Designing a minibinder for a YdhG-like domain-containing protein

Target sequence: MKPTAGDVDEFLAKTSPEQRRRDAETMTAILREITGREPVLWGSIVGFGACHYRYPTGTEGDSPILAFAARKKATTVYLLDGIDAHTGDLATLGPHQTGRGCLYLGDVDATDRAVLRSLLAESYRRVVDNAVPGAEITVTD

Starting binder, 63 residues: SFNPFMGMEAIDEMRAAVDAGDKEAAIRAMRKHGFMSHEDIQEVANVYGDPLFQEALDEYKAQ

Co-folded model of the target and the binder:
């Protein structure tokens, strides 16, 4: 996927309901701190950093390194190194649901913030260090 | 063998179609990304909050 044009601050200001907007502001602050990057829109996804991925099947593309999306019922947090890499932290994170490759948070403030930061920092490091199982990753921003 | 990068892209394509009010485009996106199970797409529909996403998924599953 590719970055899209758009003002991230304007996009976040329009996020509703208020719970989603507050959580998006919190996630932006956390991910800016972890990555040292400013947020960039990828469609509806707020991404931090950029990489190119390639799989042995020949599947390849561009992606943010860490990302989240504000959905009406939850904040979707993308774990591009896969959810299975985070089983230990997920056990102590607080209220959440998981999908394949993502974490769903109804309330970011209800999580253990240190555990959330650790999980995200670990995911960031695995992607940046080309340590995602089955993938070849090249950082591009 | 799930590819989280492809999953994220597939979901955003489905989301873009739903945001445009285009149920047929959403169904085409679901069909195009056949590696996404019905359960994976249902998880997205549960959190997305636009009933058109669920309507598109229900119709896709019926095909």
């Amino acid at each position: 996927m590719k970055p899209t044009a758009g003002d991230v601050d304007e996009f976040l200001a329009k996020t509703s309901p208020e719970q989603r907007r507050r959580d998006a502001e919190t996630m932006t602050a956390i991910l800016r701190e972890i990555t040292g990057r400013e947020p960039v829109l990828w469609g509806s996804i707020v991404g931090f950093g950029a990489c190119h991925y390639r799989y042995p099947t020949g599947t390849e593309g561009d992606s943010p390194i860490l990302a989240f999306a504000a959905r009406k019922k939850a904040t979707t947090v993308y774990l591009l190194d896969g959810i299975d890499a985070h089983t230990g932290d997920l056990a102590t994170l607080g209220p959440h649901q998981t999908g394949r490759g993502c974490l769903y948070l109804g309330d970011v403030d209800a999580t253990d913030r240190a555990v959330l930061r650790s999980l995200l920092a670990e995911s960031y490091r695995r992607v940046v260090d080309n340590a995602v199982p089955g993938a070849e990753i090249t950082v591009t921003d | 063998s799930f590819n989280p990068f492809m999953g994220m892209e597939a979901i955003d394509e489905m989301r873009a179609a739903v945001d445009a009010g285009d149920k047929e485009a959403a169904i085409r996106a679901m069909r195009k990304h056949g590696f996404m199970s019905h359960e994976d797409i249902q998880e997205v529909a549960n959190v997305y909050g636009d009933p058109l996403f669920q309507e598109a998924l229900d119709e896709y599953k019926a095909q």

The site spans strands and loops of the target. The binder's first helix sets Phe5 and Met8 against a largely hydrophobic patch that includes the target's Ile45, Tyr53, Tyr55, Tyr78, Leu80 and Ile137. Its third helix lies by the target's Tyr104 and the basic Arg71, Lys72, Lys73 and Arg100. All structures and binding effects here come from calculation, not experiment.

Step 1. The starting binder, our current lead, receives glutamate in place of Asn3 and aspartate in place of Glu9. Predicted binding is much weaker. Glu3 still meets the target's Tyr55, but Asp9 lacks the hydrogen bond to the target's Met1 backbone, perhaps because it is shorter. The binder's Val47 also loses its backbone bond to the target's Lys72. We cannot apportion the blame.

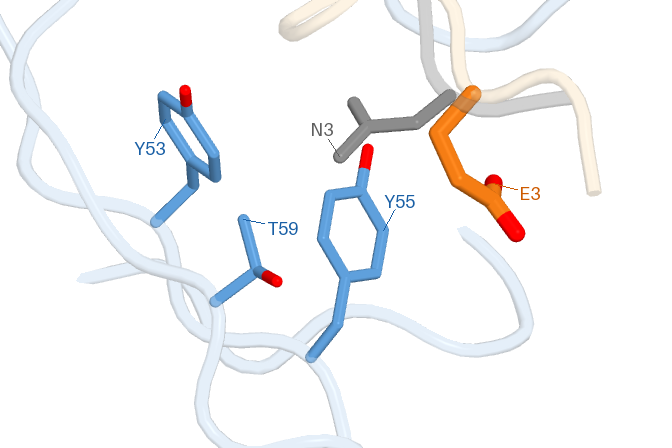
Glutamate in place of Asn3, with the old side chain gray, the new one orange, and the target's Tyr53, Tyr55 and Thr59 blue. These views use one predicted model apiece and draw its polar contacts as dashes; the text counts only contacts that most of the models share.

Step 2. Aspartate in place of Glu9, now with methionine in place of Phe35, is expected to hurt badly. No reliable bound structure emerges. Phe35 only grazed the target's Arg100, so suspicion falls on Asp9, though it is never tested alone.

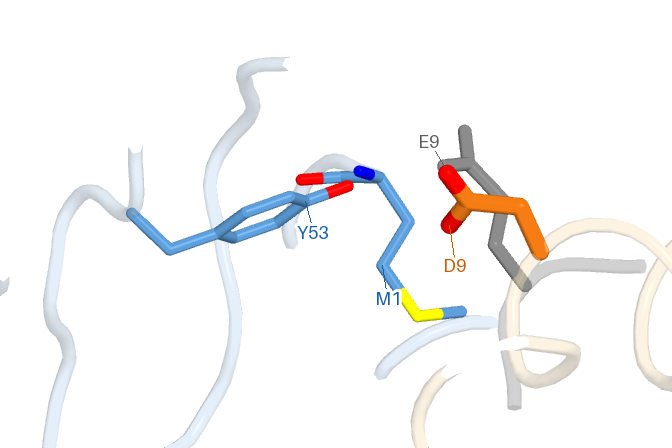
Aspartate in place of Glu9, overlaid on the earlier pose, near the target's Met1 and Tyr53.

Step 3. With leucine in place of Phe2 and methionine in place of Phe5, predicted binding is far weaker, and the binder's position becomes uncertain. Phe2 lay against the target's Arg100, and Phe5 among its Tyr53, Tyr55, Ser63, Leu80 and Ile137. Both replacements are hydrophobic, so ring shape may matter.

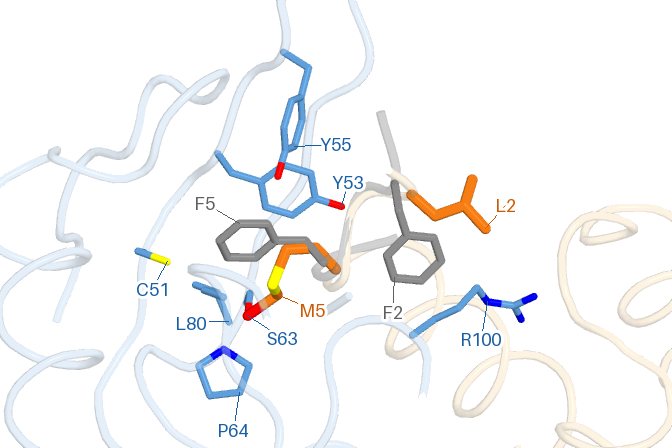
Leucine in place of Phe2 and methionine in place of Phe5, with the target's Tyr53, Tyr55, Leu80 and Arg100.

Step 4. Isoleucine in place of Pro4 and aspartate in place of Phe5 are expected to hurt severely. Again the binder cannot be placed with confidence. Pro4 touched the target's Leu80 and Gly101, while aspartate would bring charge into Phe5's hydrophobic surroundings, usually a costly move.

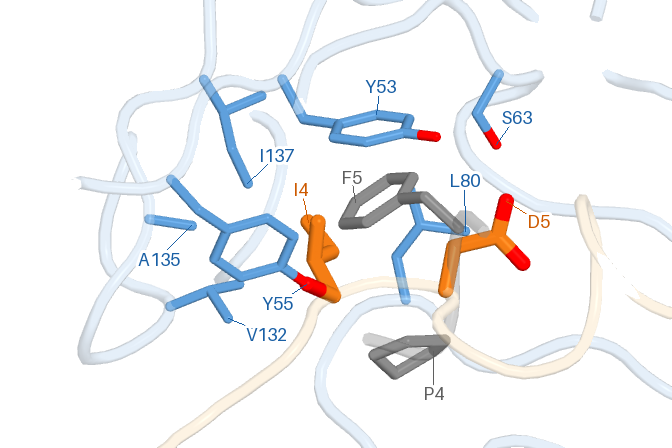
Isoleucine in place of Pro4 and aspartate in place of Phe5, with the target's Tyr53, Tyr55, Leu80 and Ile137.

Step 5. Next come leucine in place of Phe5 and glutamine in place of Glu43, and predicted binding is much weaker. There is no dependable pose. Glu43 rested on the target's Tyr104, but the common thread with steps 3 and 4 is the missing Phe5 ring.

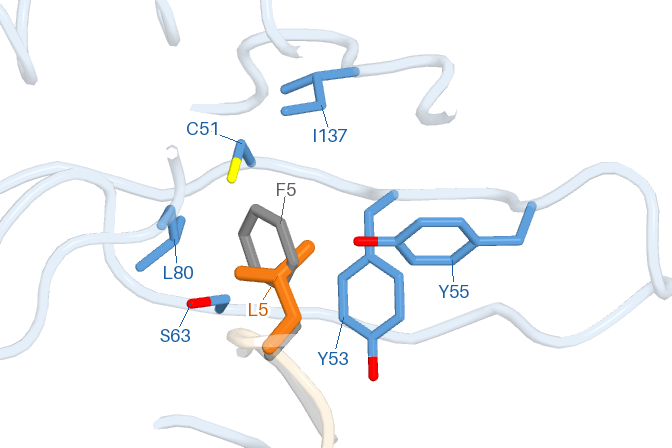
Leucine in place of Phe5, among the target's Tyr53, Tyr55, Leu80 and Ile137.

Step 6. Serine in place of Arg15, together with phenylalanine in place of Val47, is expected to help. Arg15 hydrogen-bonded to the target's Ser44 but held a positive charge near its Arg71. Ser15 touches Arg71 without that repulsion, the binder's Asp12 gains a salt bridge to it, and the binder's Asp19 reaches the target's Lys72. Phe47 keeps the target's Ala74 and Tyr104 and adds Gln97, but lacks valine's backbone bonds to Lys72 and Lys73. Charge relief is a plausible cause, though not isolated. Both mutations enter the current lead.

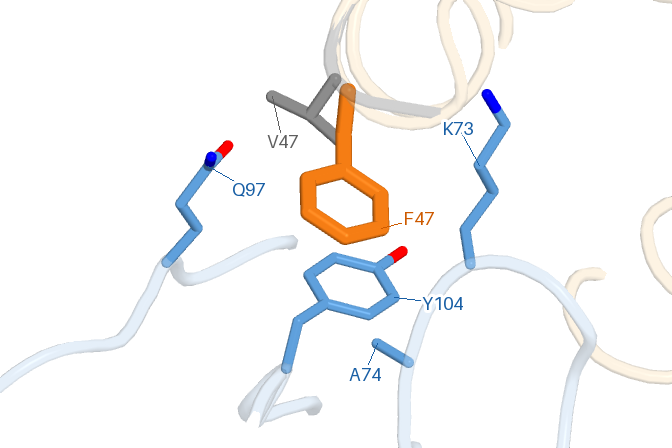
Phenylalanine in place of Val47, with the old binder overlaid on the new pose, near the target's Ala74, Gln97 and Tyr104.

Step 7. Glutamine in place of Phe2 gives weaker predicted binding. The contact with the target's Arg100 disappears, and Gln2 merely brushes its Tyr55. An aromatic face suits arginine's flat, charged group, which may explain the loss.

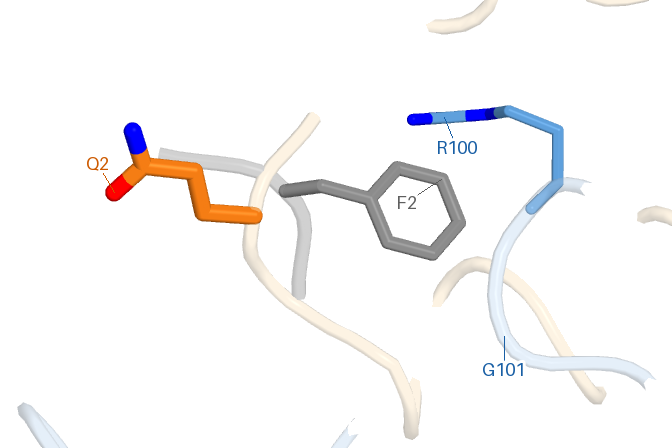
Glutamine in place of Phe2, with the target's Arg100 and Gly101.

Step 8. Asparagine in place of Asp19 leaves predicted binding about the same. Asp19 hydrogen-bonded to the target's Lys72 backbone, whereas Asn19 has no lasting partner. The binder's Asp12 loses its salt bridge too, but new backbone bonds from its Phe47 and Tyr48 to the target's Lys73 and Lys72 may compensate. The current lead keeps Asp19.

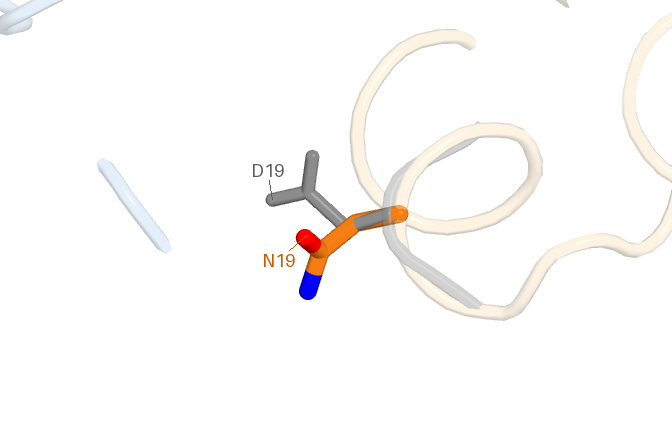
Asparagine in place of Asp19, with the old binder overlaid on the new pose and no target residue near enough to draw.

Step 9. Phenylalanine in place of Asp19 is expected to hurt. The ring leans on the target's Arg71 instead of bonding to its Lys72. Since asparagine gave up that bond at no net cost, bulk or hydrophobicity is the likelier problem.

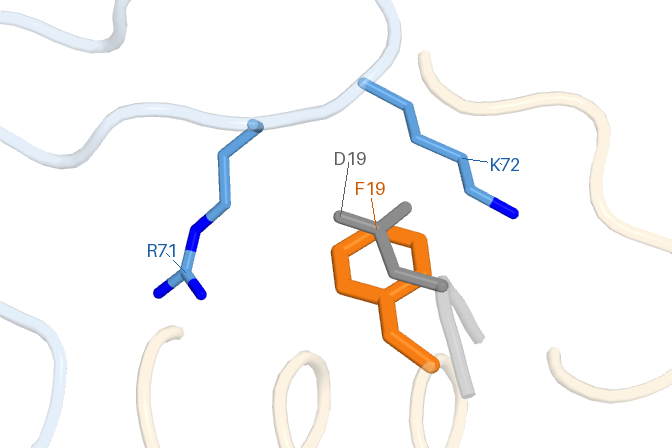
Phenylalanine in place of Asp19, beside the target's Arg71 and Lys72.

Step 10. Predicted binding is stronger with glycine in place of Ala16. Either residue makes only marginal contact with the target's Arg71, but the binder's Asp12 gains a backbone hydrogen bond to it, while the binder's Asn3 loses a bond to the target's Tyr55. Glycine normally destabilizes helices; here, removing a methyl group may let Arg71 settle closer. Gly16 joins the current lead.

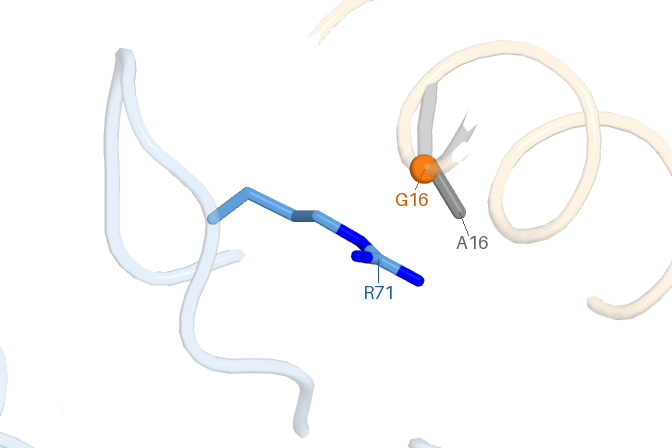
Glycine in place of Ala16, beside the target's Arg71.

Step 11. Serine in place of Pro4 and glutamine in place of Tyr48 make predicted binding weaker. Ser4 still touches the target's Leu80, and Gln48 trades tyrosine's contact with the target's Lys73 for a backbone bond to Lys72. The binder's Phe5 loses the target's Tyr55, and its Asp12 loses both bonds to Arg71. Either mutation could be responsible.

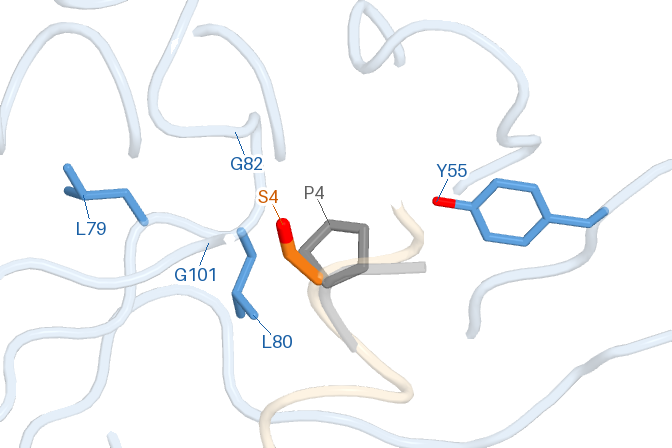
Serine in place of Pro4, with the target's Tyr55, Leu80 and Gly101.

Step 12. Glutamine in place of Ser15, with valine in place of Phe47, is expected to help. Gln15 stays against the target's Arg71 and adds hydrogen bonds to its Thr76 and Tyr104, plausibly because it offers reach without arginine's charge. The restored Val47 keeps the target's Gln97 and Tyr104 but loses Ala74. The binder's Ile11, Val44 and Tyr48 gain contacts with the target's Cys102, Arg100 and Lys72 backbone, respectively. Both mutations are carried forward.

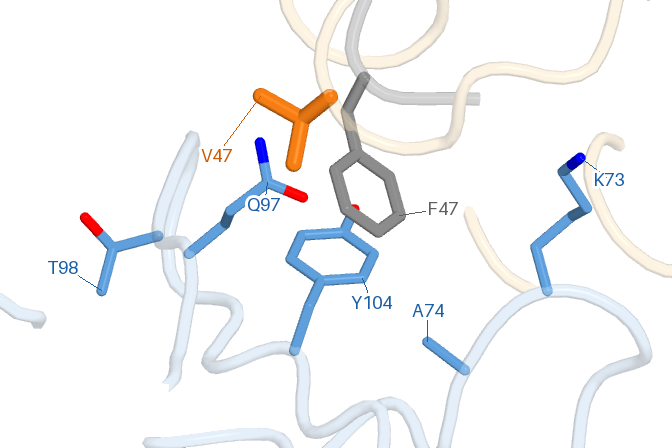
Valine in place of Phe47, near the target's Ala74, Gln97 and Tyr104.

Step 13. Tryptophan in place of Pro4 is expected to make little difference. Proline touched only the target's Leu80, while the large ring also covers Asp81, Gly82, Arg100 and Gly101. More contact need not mean a better design, and the current lead retains Pro4.

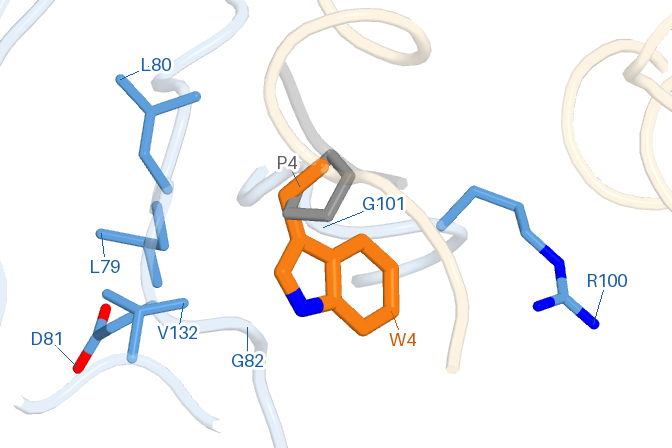
Tryptophan in place of Pro4, with the target's Leu80, Asp81, Gly82, Arg100 and Gly101.

Step 14. With tyrosine in place of Asp12 and tryptophan in place of Asp40, predicted binding is far weaker. Tyr12 leaves the target's Ile45 and Arg71 for its Met1, Trp42 and Gly43. Trp40 still touches the target's Arg100 but cannot form a salt bridge, and the binder's Gln15 loses its bonds to Thr76 and Tyr104. Removing acidic partners from both arginines probably contributes.

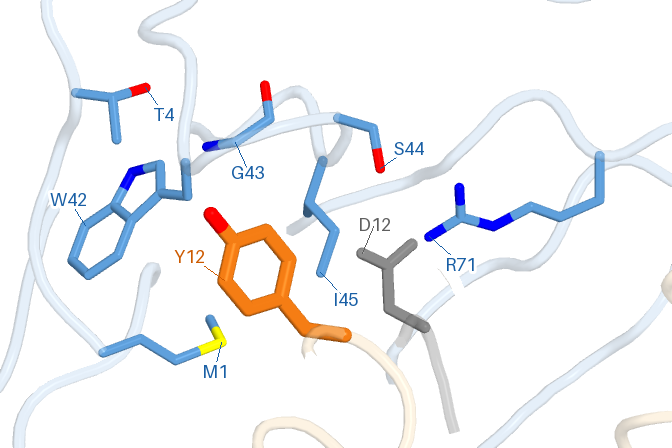
Tyrosine in place of Asp12, with the target's Met1, Trp42, Gly43, Ile45 and Arg71.

Step 15. Arginine in place of Met6 plus valine in place of Tyr48 is expected to hurt greatly. Arg6 keeps methionine's contact with the target's Thr59. Tyr48 lay against the target's Arg71 and Lys73 and hydrogen-bonded to the Lys72 and Lys73 backbone; the short Val48 scarcely reaches this region. The binder's Asp12 again loses its bonds to Arg71. The contacts point to position 48, but added positive charge may also count.

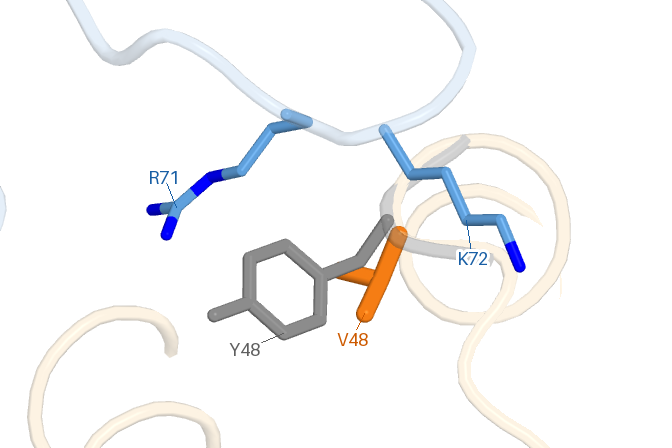
Valine in place of Tyr48, with the old binder overlaid on the new pose, near the target's Arg71 and Lys72.

Step 16. Glutamine in place of Glu43 leaves predicted binding essentially unchanged, and is not kept. The salt bridge to the target's Arg100 goes, and Gln43 only skims Thr98, Gly99 and Arg100. The binder's Asp40 may be partner enough for that arginine. This tolerance, though seen in a later design, points further toward Leu5 as the trouble in step 5.

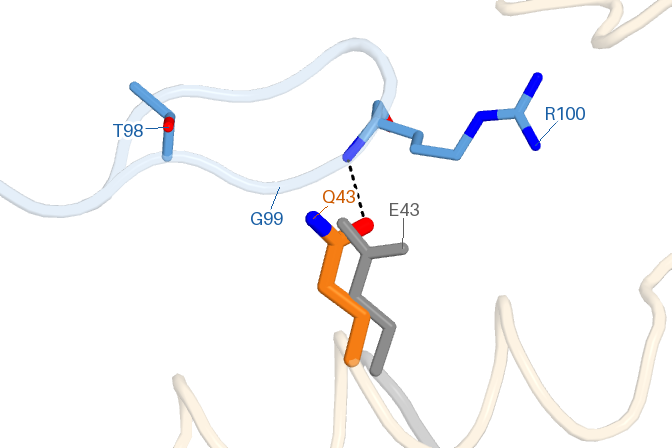
Glutamine in place of Glu43, with the target's Thr98, Gly99 and Arg100.

The best design comes from step 12 and differs from the start only by Gln15 and Gly16. Its predicted binding is far stronger, and its modelled interface is confident.

Final sequence: SFNPFMGMEAIDEMQGAVDAGDKEAAIRAMRKHGFMSHEDIQEVANVYGDPLFQEALDEYKAQ

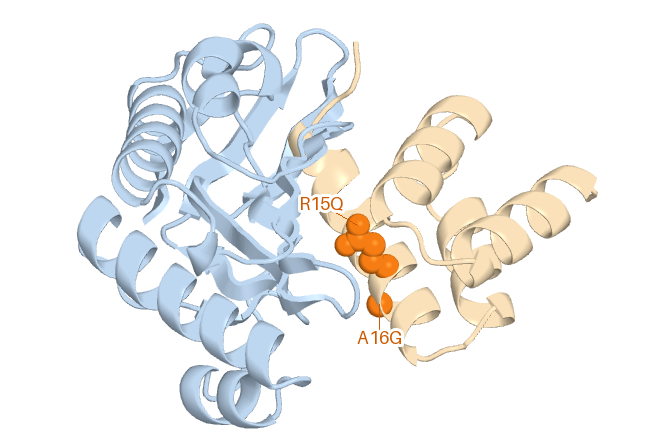
The final complex, with the target pale blue, the binder pale orange, and side chains that differ from the start as orange spheres.

What does this target want? The predictions favor aromatic rings at binder position 5, within the hydrophobic patch, and position 2, against the target's Arg100. Met8, never varied, shares that patch. Around the target's Arg71, they favor acidic Asp12, a long, neutral hydrogen-bonding residue at 15, and glycine at 16. Glu9, Asp40 and Tyr48 also look worth keeping, although the evidence for them, as for Phe5, Asp12 and Gln15, comes from paired mutations. There is some freedom elsewhere: tryptophan at 4, asparagine at 19, glutamine at 43, and valine or phenylalanine at 47. The predictions argue against removing the Phe2 or Phe5 ring, placing a bulky hydrophobic residue at 19, putting positive charge beside the target's Arg71, or replacing Asp12 and Asp40 together with aromatics.